# Mutating a minibinder against a BFN domain-containing protein

The target was a BFN domain-containing protein from Flavobacteriales.

Target sequence: MEWTQMYIKSLGNMSHNNYALLLKETDGARQLPIIIGELEAYTIQHGTLRLPTLVPLIHDVILDIMKANDMHIVQAQITNFREGIFYGQIICEKAGETFSFPIRVGDAMAIVIRSRIPLFVATSLIEKYGSLPKEPDTPEEKETYSNERTLPKNNLKRYLTGELEKLMNEAIEQEDYELAGEIQDELNRRKKI

Starting binder sequence: MTKVEKLKEKVKEYLEEEGIDEEVIEIILEEIDRIYDVFKEMGIEEVNLINLIYFLMEYNEDLGIDKDIYYDIAEIAEEV

Modelled complex:
Amino acid sequence: MEWTQMYIKSLGNMSHNNYALLLKETDGARQLPIIIGELEAYTIQHGTLRLPTLVPLIHDVILDIMKANDMHIVQAQITNFREGIFYGQIICEKAGETFSFPIRVGDAMAIVIRSRIPLFVATSLIEKYGSLPKEPDTPEEKETYSNERTLPKNNLKRYLTGELEKLMNEAIEQEDYELAGEIQDELNRRKKI
Amino acid sequence: MTKVEKLKEKVKEYLEEEGIDEEVIEIILEEIDRIYDVFKEMGIEEVNLINLIYFLMEYNEDLGIDKDIYYDIAEIAEEV
Repeated sequence: MEWTQMYIKSLGNMSHNNYALLLKETDGARQLPIIIGELEAYTIQHGTLRLPTLVPLIHDVILDIMKANDMHIVQAQITNFREGIFYGQIICEKAGETFSFPIRVGDAMAIVIRSRIPLFVATSLIEKYGSLPKEPDTPEEKETYSNERTLPKNNLKRYLTGELEKLMNEAIEQEDYELAGEIQDELNRRKKI
Repeated sequence: MTKVEKLKEKVKEYLEEEGIDEEVIEIILEEIDRIYDVFKEMGIEEVNLINLIYFLMEYNEDLGIDKDIYYDIAEIAEEV
């Protein structure tokens, strides 16, 4: 299955109780609006703004439970679309073993925001249901998109080791030695364990 | 004629052939416009009309229209 990395660009109010979550390619111009409910929109906004709350949300509790058990969410995936509904899963790691859990897409997005993990969408879904680009982005247009704040690209613990090695090579090629050093530190941490 | 205008024309013809009440047809056509406008306001440059129909279906379940009608409309959107 081919994957496209995306990020949560924005949240739109479609009507009184109806919201759309807009996803955008990290390295492209395609966009994918996804239907979400009011509660899901609230949980995503709460995580996006990092606002304190009187009572933790279930997504916060789940992450705390996983942390207490040395389990880490590595990434989220949107895998399928049937009859108007997108389906997803979260990929977790504990003691070098990988686990996948089916999850509602809105809950997966709330976790993506909180954990700053990468999000992948099956490329076939973007091809069929995404917006088609008119022309490649210009450098100025990419700068306009750069005000997205929802993807924690610097949370290296959530990347798979193979992904970190790819990012290391890219950081070195771009002479971003500060990032390359951070990636190497995380890779070294994993080897000591 | 814009793609959304072509879509609405074909959707209206299809719904009339299926015997859908005229009042319901007008609601559907207005909802297509509204969803399209919100997508544009969100910054979507080229609205995917297939995806728009699935938003239409999900937001209008209370109209009582058979889901197969919406699947046919999505197929019409694919051809536009």

All structures and binding outcomes described here were computed by a model, and none was measured.

## Mutant 1: N48S, N51D, Y59F

The combination of N48S, N51D and Y59F scored far below the starting parent sequence. Binder N48, in a loop, had hydrogen-bonded to the target backbone at K128 and G130, and N51, in helix 3, at P33 and Y129. Binder Y59, also in helix 3, had bonded to the backbone of target Y19. The mutant could not be placed reliably, perhaps because serine shortened one donor while aspartate and phenylalanine removed the others.

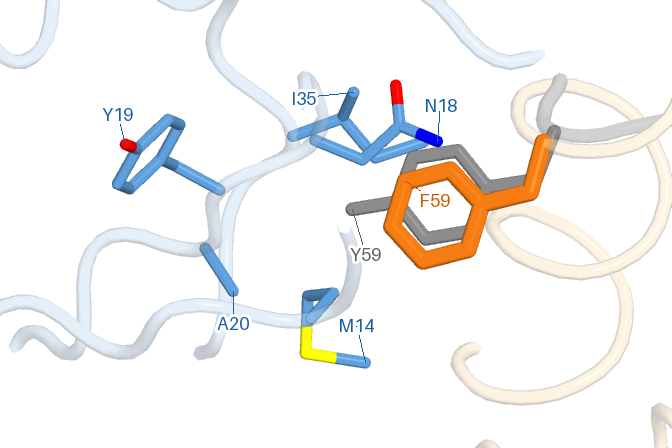
Y59F laid onto the parent's pose near target M14, N18 and Y19, with the old side chain gray, the new one orange and target residues blue. Here and below, any dashes link polar atoms that lie close in one sampled model; a bond that most other predictions lack is treated as absent in the text.

## Mutant 2: M42F, N48W

With M42F and N48W, the design was predicted to bind far worse. Binder M42, in helix 2, had rested against target G12, A20 and L22. Both mutations introduced rigid rings, which may have crowded the interface, although no dependable complex was available to show this.

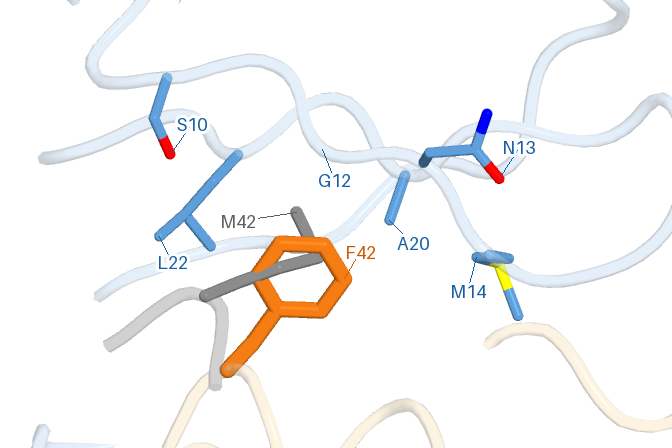
M42F beside target G12, A20 and L22.

## Mutant 3: I44N, E46D, I76V

I44N, E46D and I76V together scored far below the parent sequence. In the binder's loop, I44 had touched target L22 and P33, and E46 had touched target L132; I76, in helix 4, had no persistent partner. The new arrangement was uncertain, but polar asparagine plausibly suited the nonpolar patch less well than isoleucine.

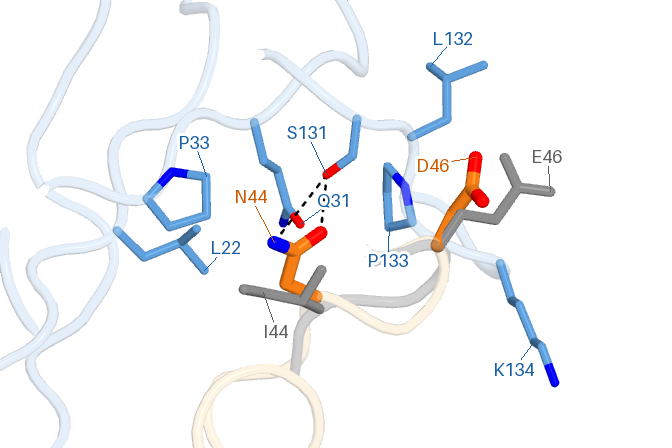
I44N and E46D near target L22, P33 and L132.

## Mutant 4: R34N, Y54H

Predicted binding was far worse after R34N and Y54H. Binder R34, in helix 2, had bonded to the backbone of target M14, while Y54, in helix 3, lay against target F81, E83 and G84. A smaller, more polar histidine may have covered that patch poorly, but the mutations were not separated and no convincing complex emerged.

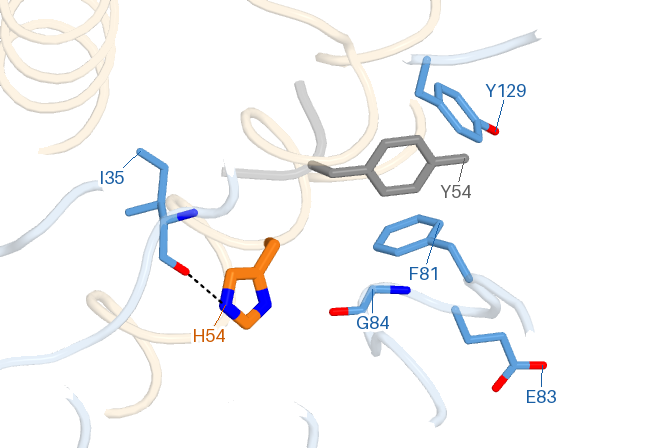
Y54H beside target F81, E83 and G84.

## Mutant 5: F55R, E58M

The mutant carrying F55R and E58M scored far below its parent. In helix 3, binder F55 had sat among target M14, A20, P33, I34 and I35, and binder E58 had also touched that I35. Burying arginine's charge among such nonpolar groups is costly, a likely reason the model found no reliable binding mode.

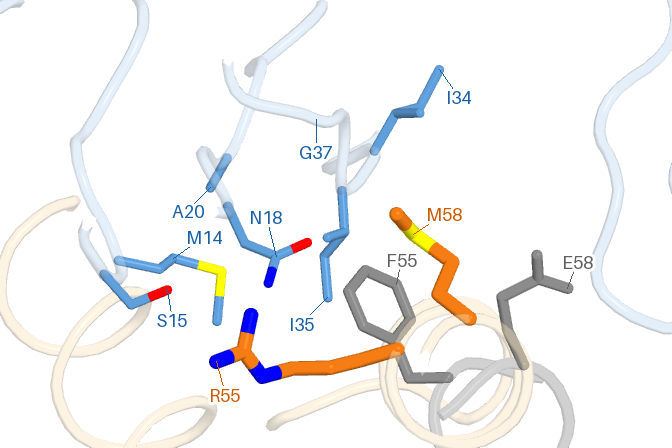
F55R and E58M near target M14, A20, I34 and I35.

## Mutant 6: E45P, I50N, N51L

Introducing E45P, I50N and N51L made predicted binding far worse. Binder E45, in the loop, had only grazed target K134, whereas I50, in helix 3, had leaned on target Y129. Proline restricted the backbone, asparagine made a nonpolar contact polar, and leucine removed the hydrogen-bonding group of binder N51. With the complex unresolved, any of these could have contributed.

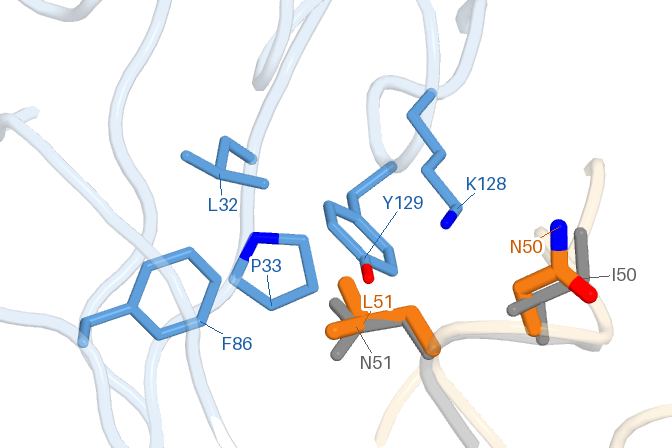
N51L and I50N near target P33, F86 and Y129.

## Mutant 7: V47E, N48S, Y59F

V47E, N48S and Y59F scored far below the parent sequence. Binder V47, in the loop, had made no lasting target contact, and the mutant's placement was uncertain. Because mutant 1 also contained N48S and Y59F, suspicion fell on that pair, though the added charge could have mattered too.

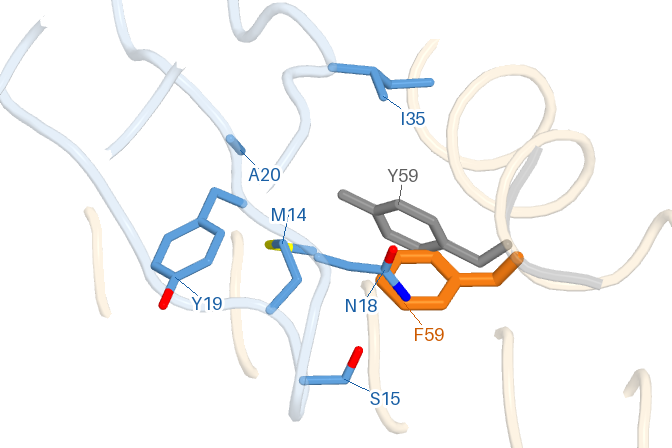
Y59F laid onto the parent's pose beside target M14, S15, N18 and Y19.

## Mutant 8: E31D, E58R

With E31D and E58R, the design was predicted to bind far better, and it became the parent sequence. Binder position 31, in helix 2, had no steady partner before or after. Binder R58 still touched target I35, but now also bonded to its backbone and formed a salt bridge with target E40. A positive charge near an acidic residue was the likelier source of the gain, although E58R was not tested alone.

Elsewhere, binder E46 and Y59 gained hydrogen bonds to target S131 and S15, respectively. Binder R34 and F39 lost their contacts with target M14, and Y59 lost its bond to target Y19.

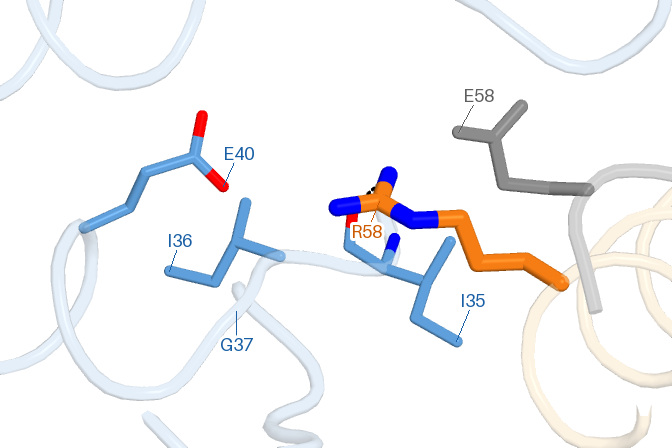
E58R beside target I35, G37 and E40.

## Mutant 9: N51M, Y54F

N51M with Y54F scored far below the new parent sequence. Binder M51 gave up asparagine's bonds to the target backbone and lay against target F86 and Y129. Binder F54 kept target F81 and G84 but exchanged Y129 for E83. Contacts from binder E46 to target L132 and binder Y59 to target N18 also disappeared. Each mutation removed a polar group, and their costs could not be separated here.

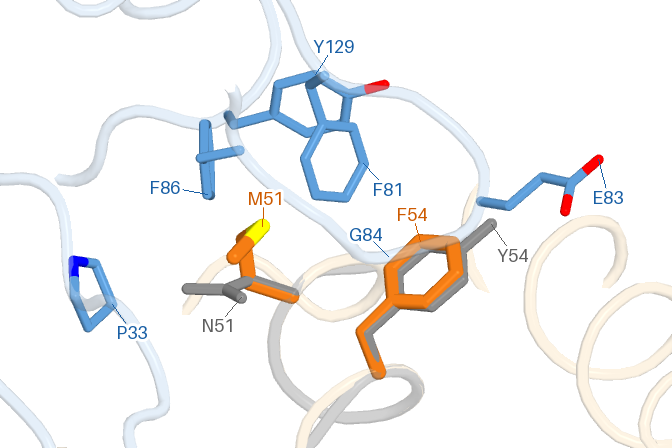
N51M and Y54F near target F81, F86 and Y129, with the parent binder laid onto the new pose.

## Mutant 10: I44Q, F55W

The I44Q and F55W mutant was predicted to bind worse. Binder Q44 formed hydrogen bonds with target Q31 and S131 but left L22. Binder W55 kept phenylalanine's partners and added a bond to the backbone of target P33. Among other shifts, binder M57 and K67 reached target E83, while binder E46 lost target S131 and L132. The new hydrogen bonds may not have repaid the lost loop contacts and the cost of stripping water from polar groups.

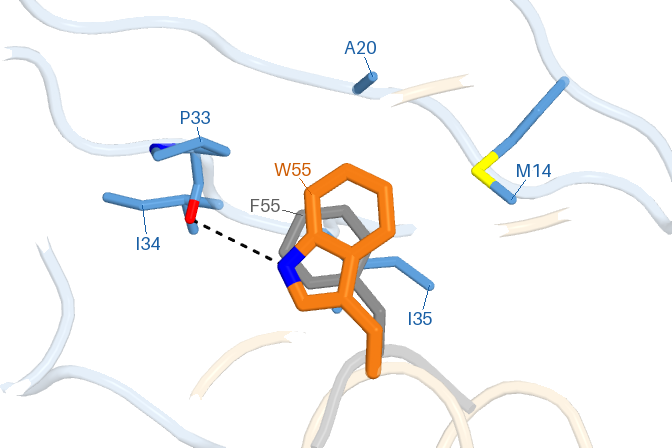
F55W among target M14, A20, P33, I34 and I35.

## Mutant 11: R34N, V47I, N51M

R34N, V47I and N51M scored above the parent sequence, and all three were carried forward. Binder N34 only brushed target M14 and S15. Where valine had grazed target S131, the larger I47 reached target P33, and binder M51 traded hydrogen bonds for packing against target P33, F81 and Y129. Helix 2 gained contacts with target A20 and I35, although some loop contacts were lost.

Better nonpolar coverage around target P33 could explain the gain. Since mutant 9 also carried N51M, either Y54F had caused that setback or methionine needed its new companions.

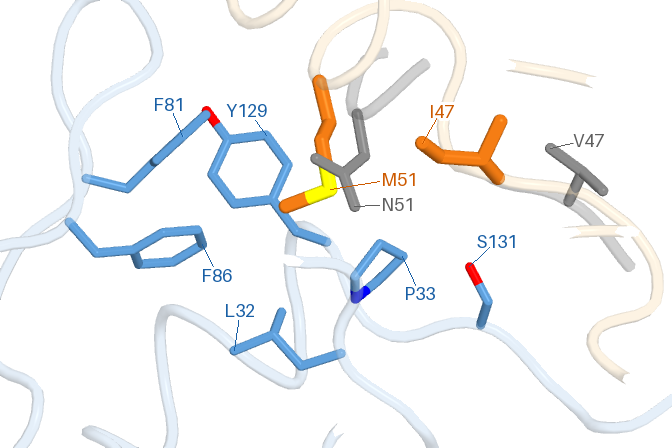
N51M and V47I near target P33, F81 and Y129.

## Mutant 12: K40E, Y59H

After K40E and Y59H, predicted binding was far worse than for the updated parent. Binder K40, in helix 2, had touched target K134 and bonded to it through its own backbone. Binder Y59 had nestled against target M14, H16 and N18 while bonding to S15. Histidine may have been too short for that role, but no trustworthy complex confirmed it.

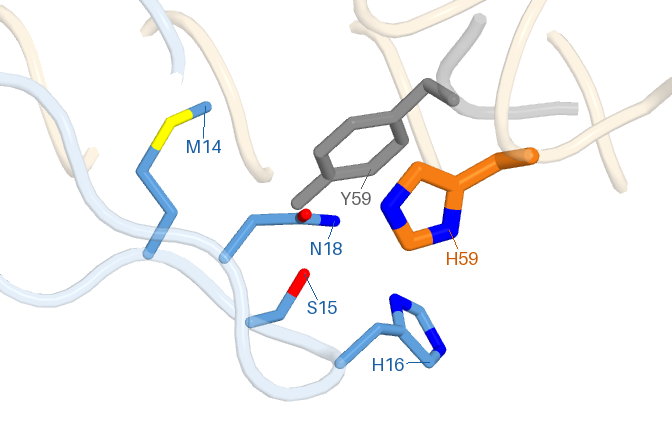
Y59H beside target M14, S15, H16 and N18.

## Mutant 13: E41R, Y54V, F55I

Together, E41R, Y54V and F55I scored far below the parent sequence. Binder E41, in helix 2, had no regular target contact. Binder Y54 had covered target F81 and E83, and binder F55 had met target P33, I34, I35, F81 and F86. The mutant's position was unresolved, but small branched side chains probably could not fill the space left by these rings.

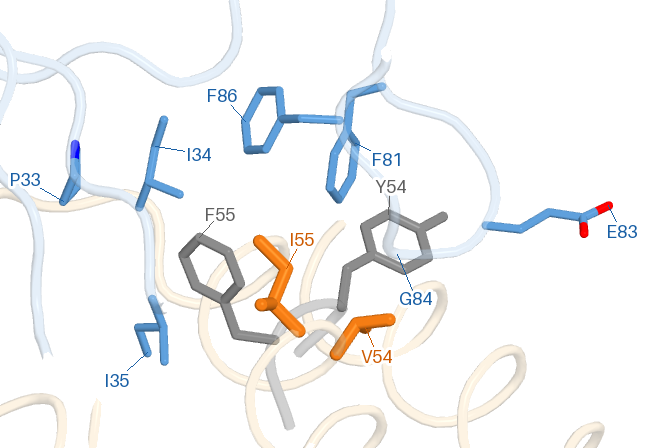
F55I and Y54V near target P33, I35, F81 and F86.

## Mutant 14: I47M, Y71H

I47M and Y71H gave a design predicted to bind worse. Binder M47 still touched target P33, and H71, in helix 4, preserved tyrosine's packing and hydrogen bond with target E83. Binder V38 lost target A20, while Y59 gained a bond to target H16. These modest changes did not clearly explain the decline.

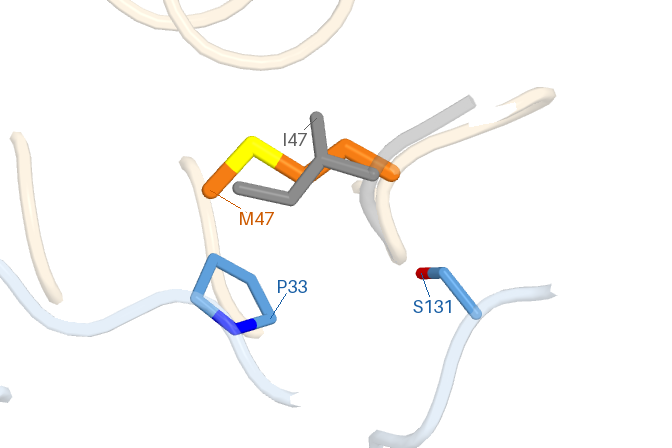
I47M beside target P33 and S131.

## Mutant 15: E45T, N48E, M51E

The design with E45T, N48E and M51E scored far below its parent. Binder E45 had paired backbone to backbone with target L132, which threonine could in principle also do. Glutamate, however, could not donate the bond from binder N48 to target K128, and at binder position 51 it brought charge toward target P33, F81 and Y129. Either might explain why no reliable complex appeared.

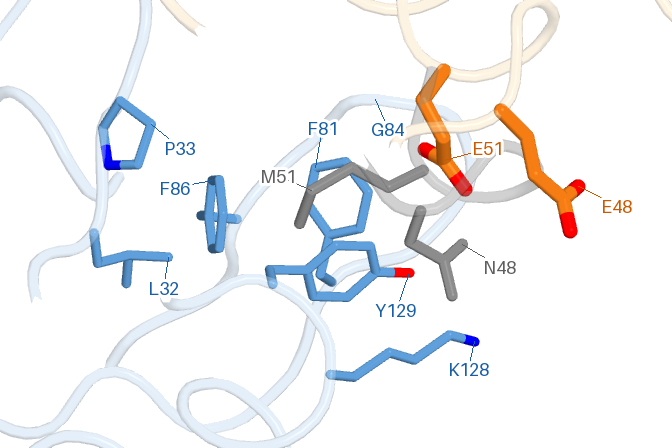
M51E and N48E near target P33, F81, K128 and Y129.

## Mutant 16: E41M, I47T, F55Y

E41M, I47T and F55Y were predicted to make binding far worse. Binder E41 had no steady contact to lose, whereas I47 and F55 had both pressed on target P33. The binding mode was uncertain, but threonine and tyrosine each brought a hydroxyl toward a largely nonpolar surface, where it may have lacked a partner.

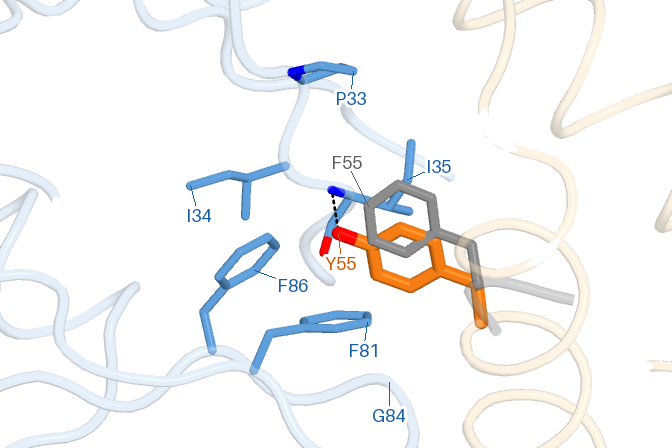
F55Y among target P33, I34, I35, F81 and F86.

## What the target wants from a binder

The best design was mutant 11, which carried E31D, R34N, V47I, N51M and E58R and scored far above the start, with a confidently predicted interface.

Final binder sequence: MTKVEKLKEKVKEYLEEEGIDEEVIEIILEDIDNIYDVFKEMGIEEINLIMLIYFLMRYNEDLGIDKDIYYDIAEIAEEV

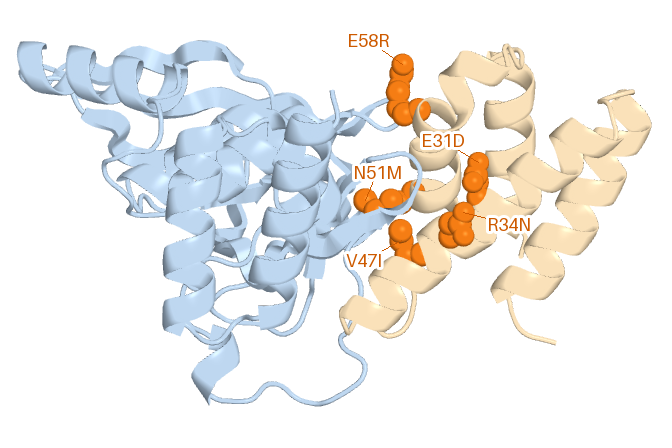
The final complex, with the target pale blue, the binder pale orange and side chains that differ from the start as orange spheres.

The predictions favored a nonpolar center, with binder I47, M51 and F55 around target P33 and its aromatic neighbors, and binder I35, V38, F39, M42 and I44 across target M14, A20 and L22. Around it, they favored tyrosines at binder positions 54, 59 and 71, and asparagine at 48 to bond with the target backbone. Arginine appeared preferable at binder position 58, where its acidic partner shifted from target E40 to E83, which binder K67 and Y71 also engaged.

Because every mutant combined changes, each preference remained an inference. The predictions disfavored designs that charged binder positions 51 or 55, made 44, 47 or 50 polar, added rings at 42 or 48, or replaced Y54, F55 or Y59, even with another aromatic residue.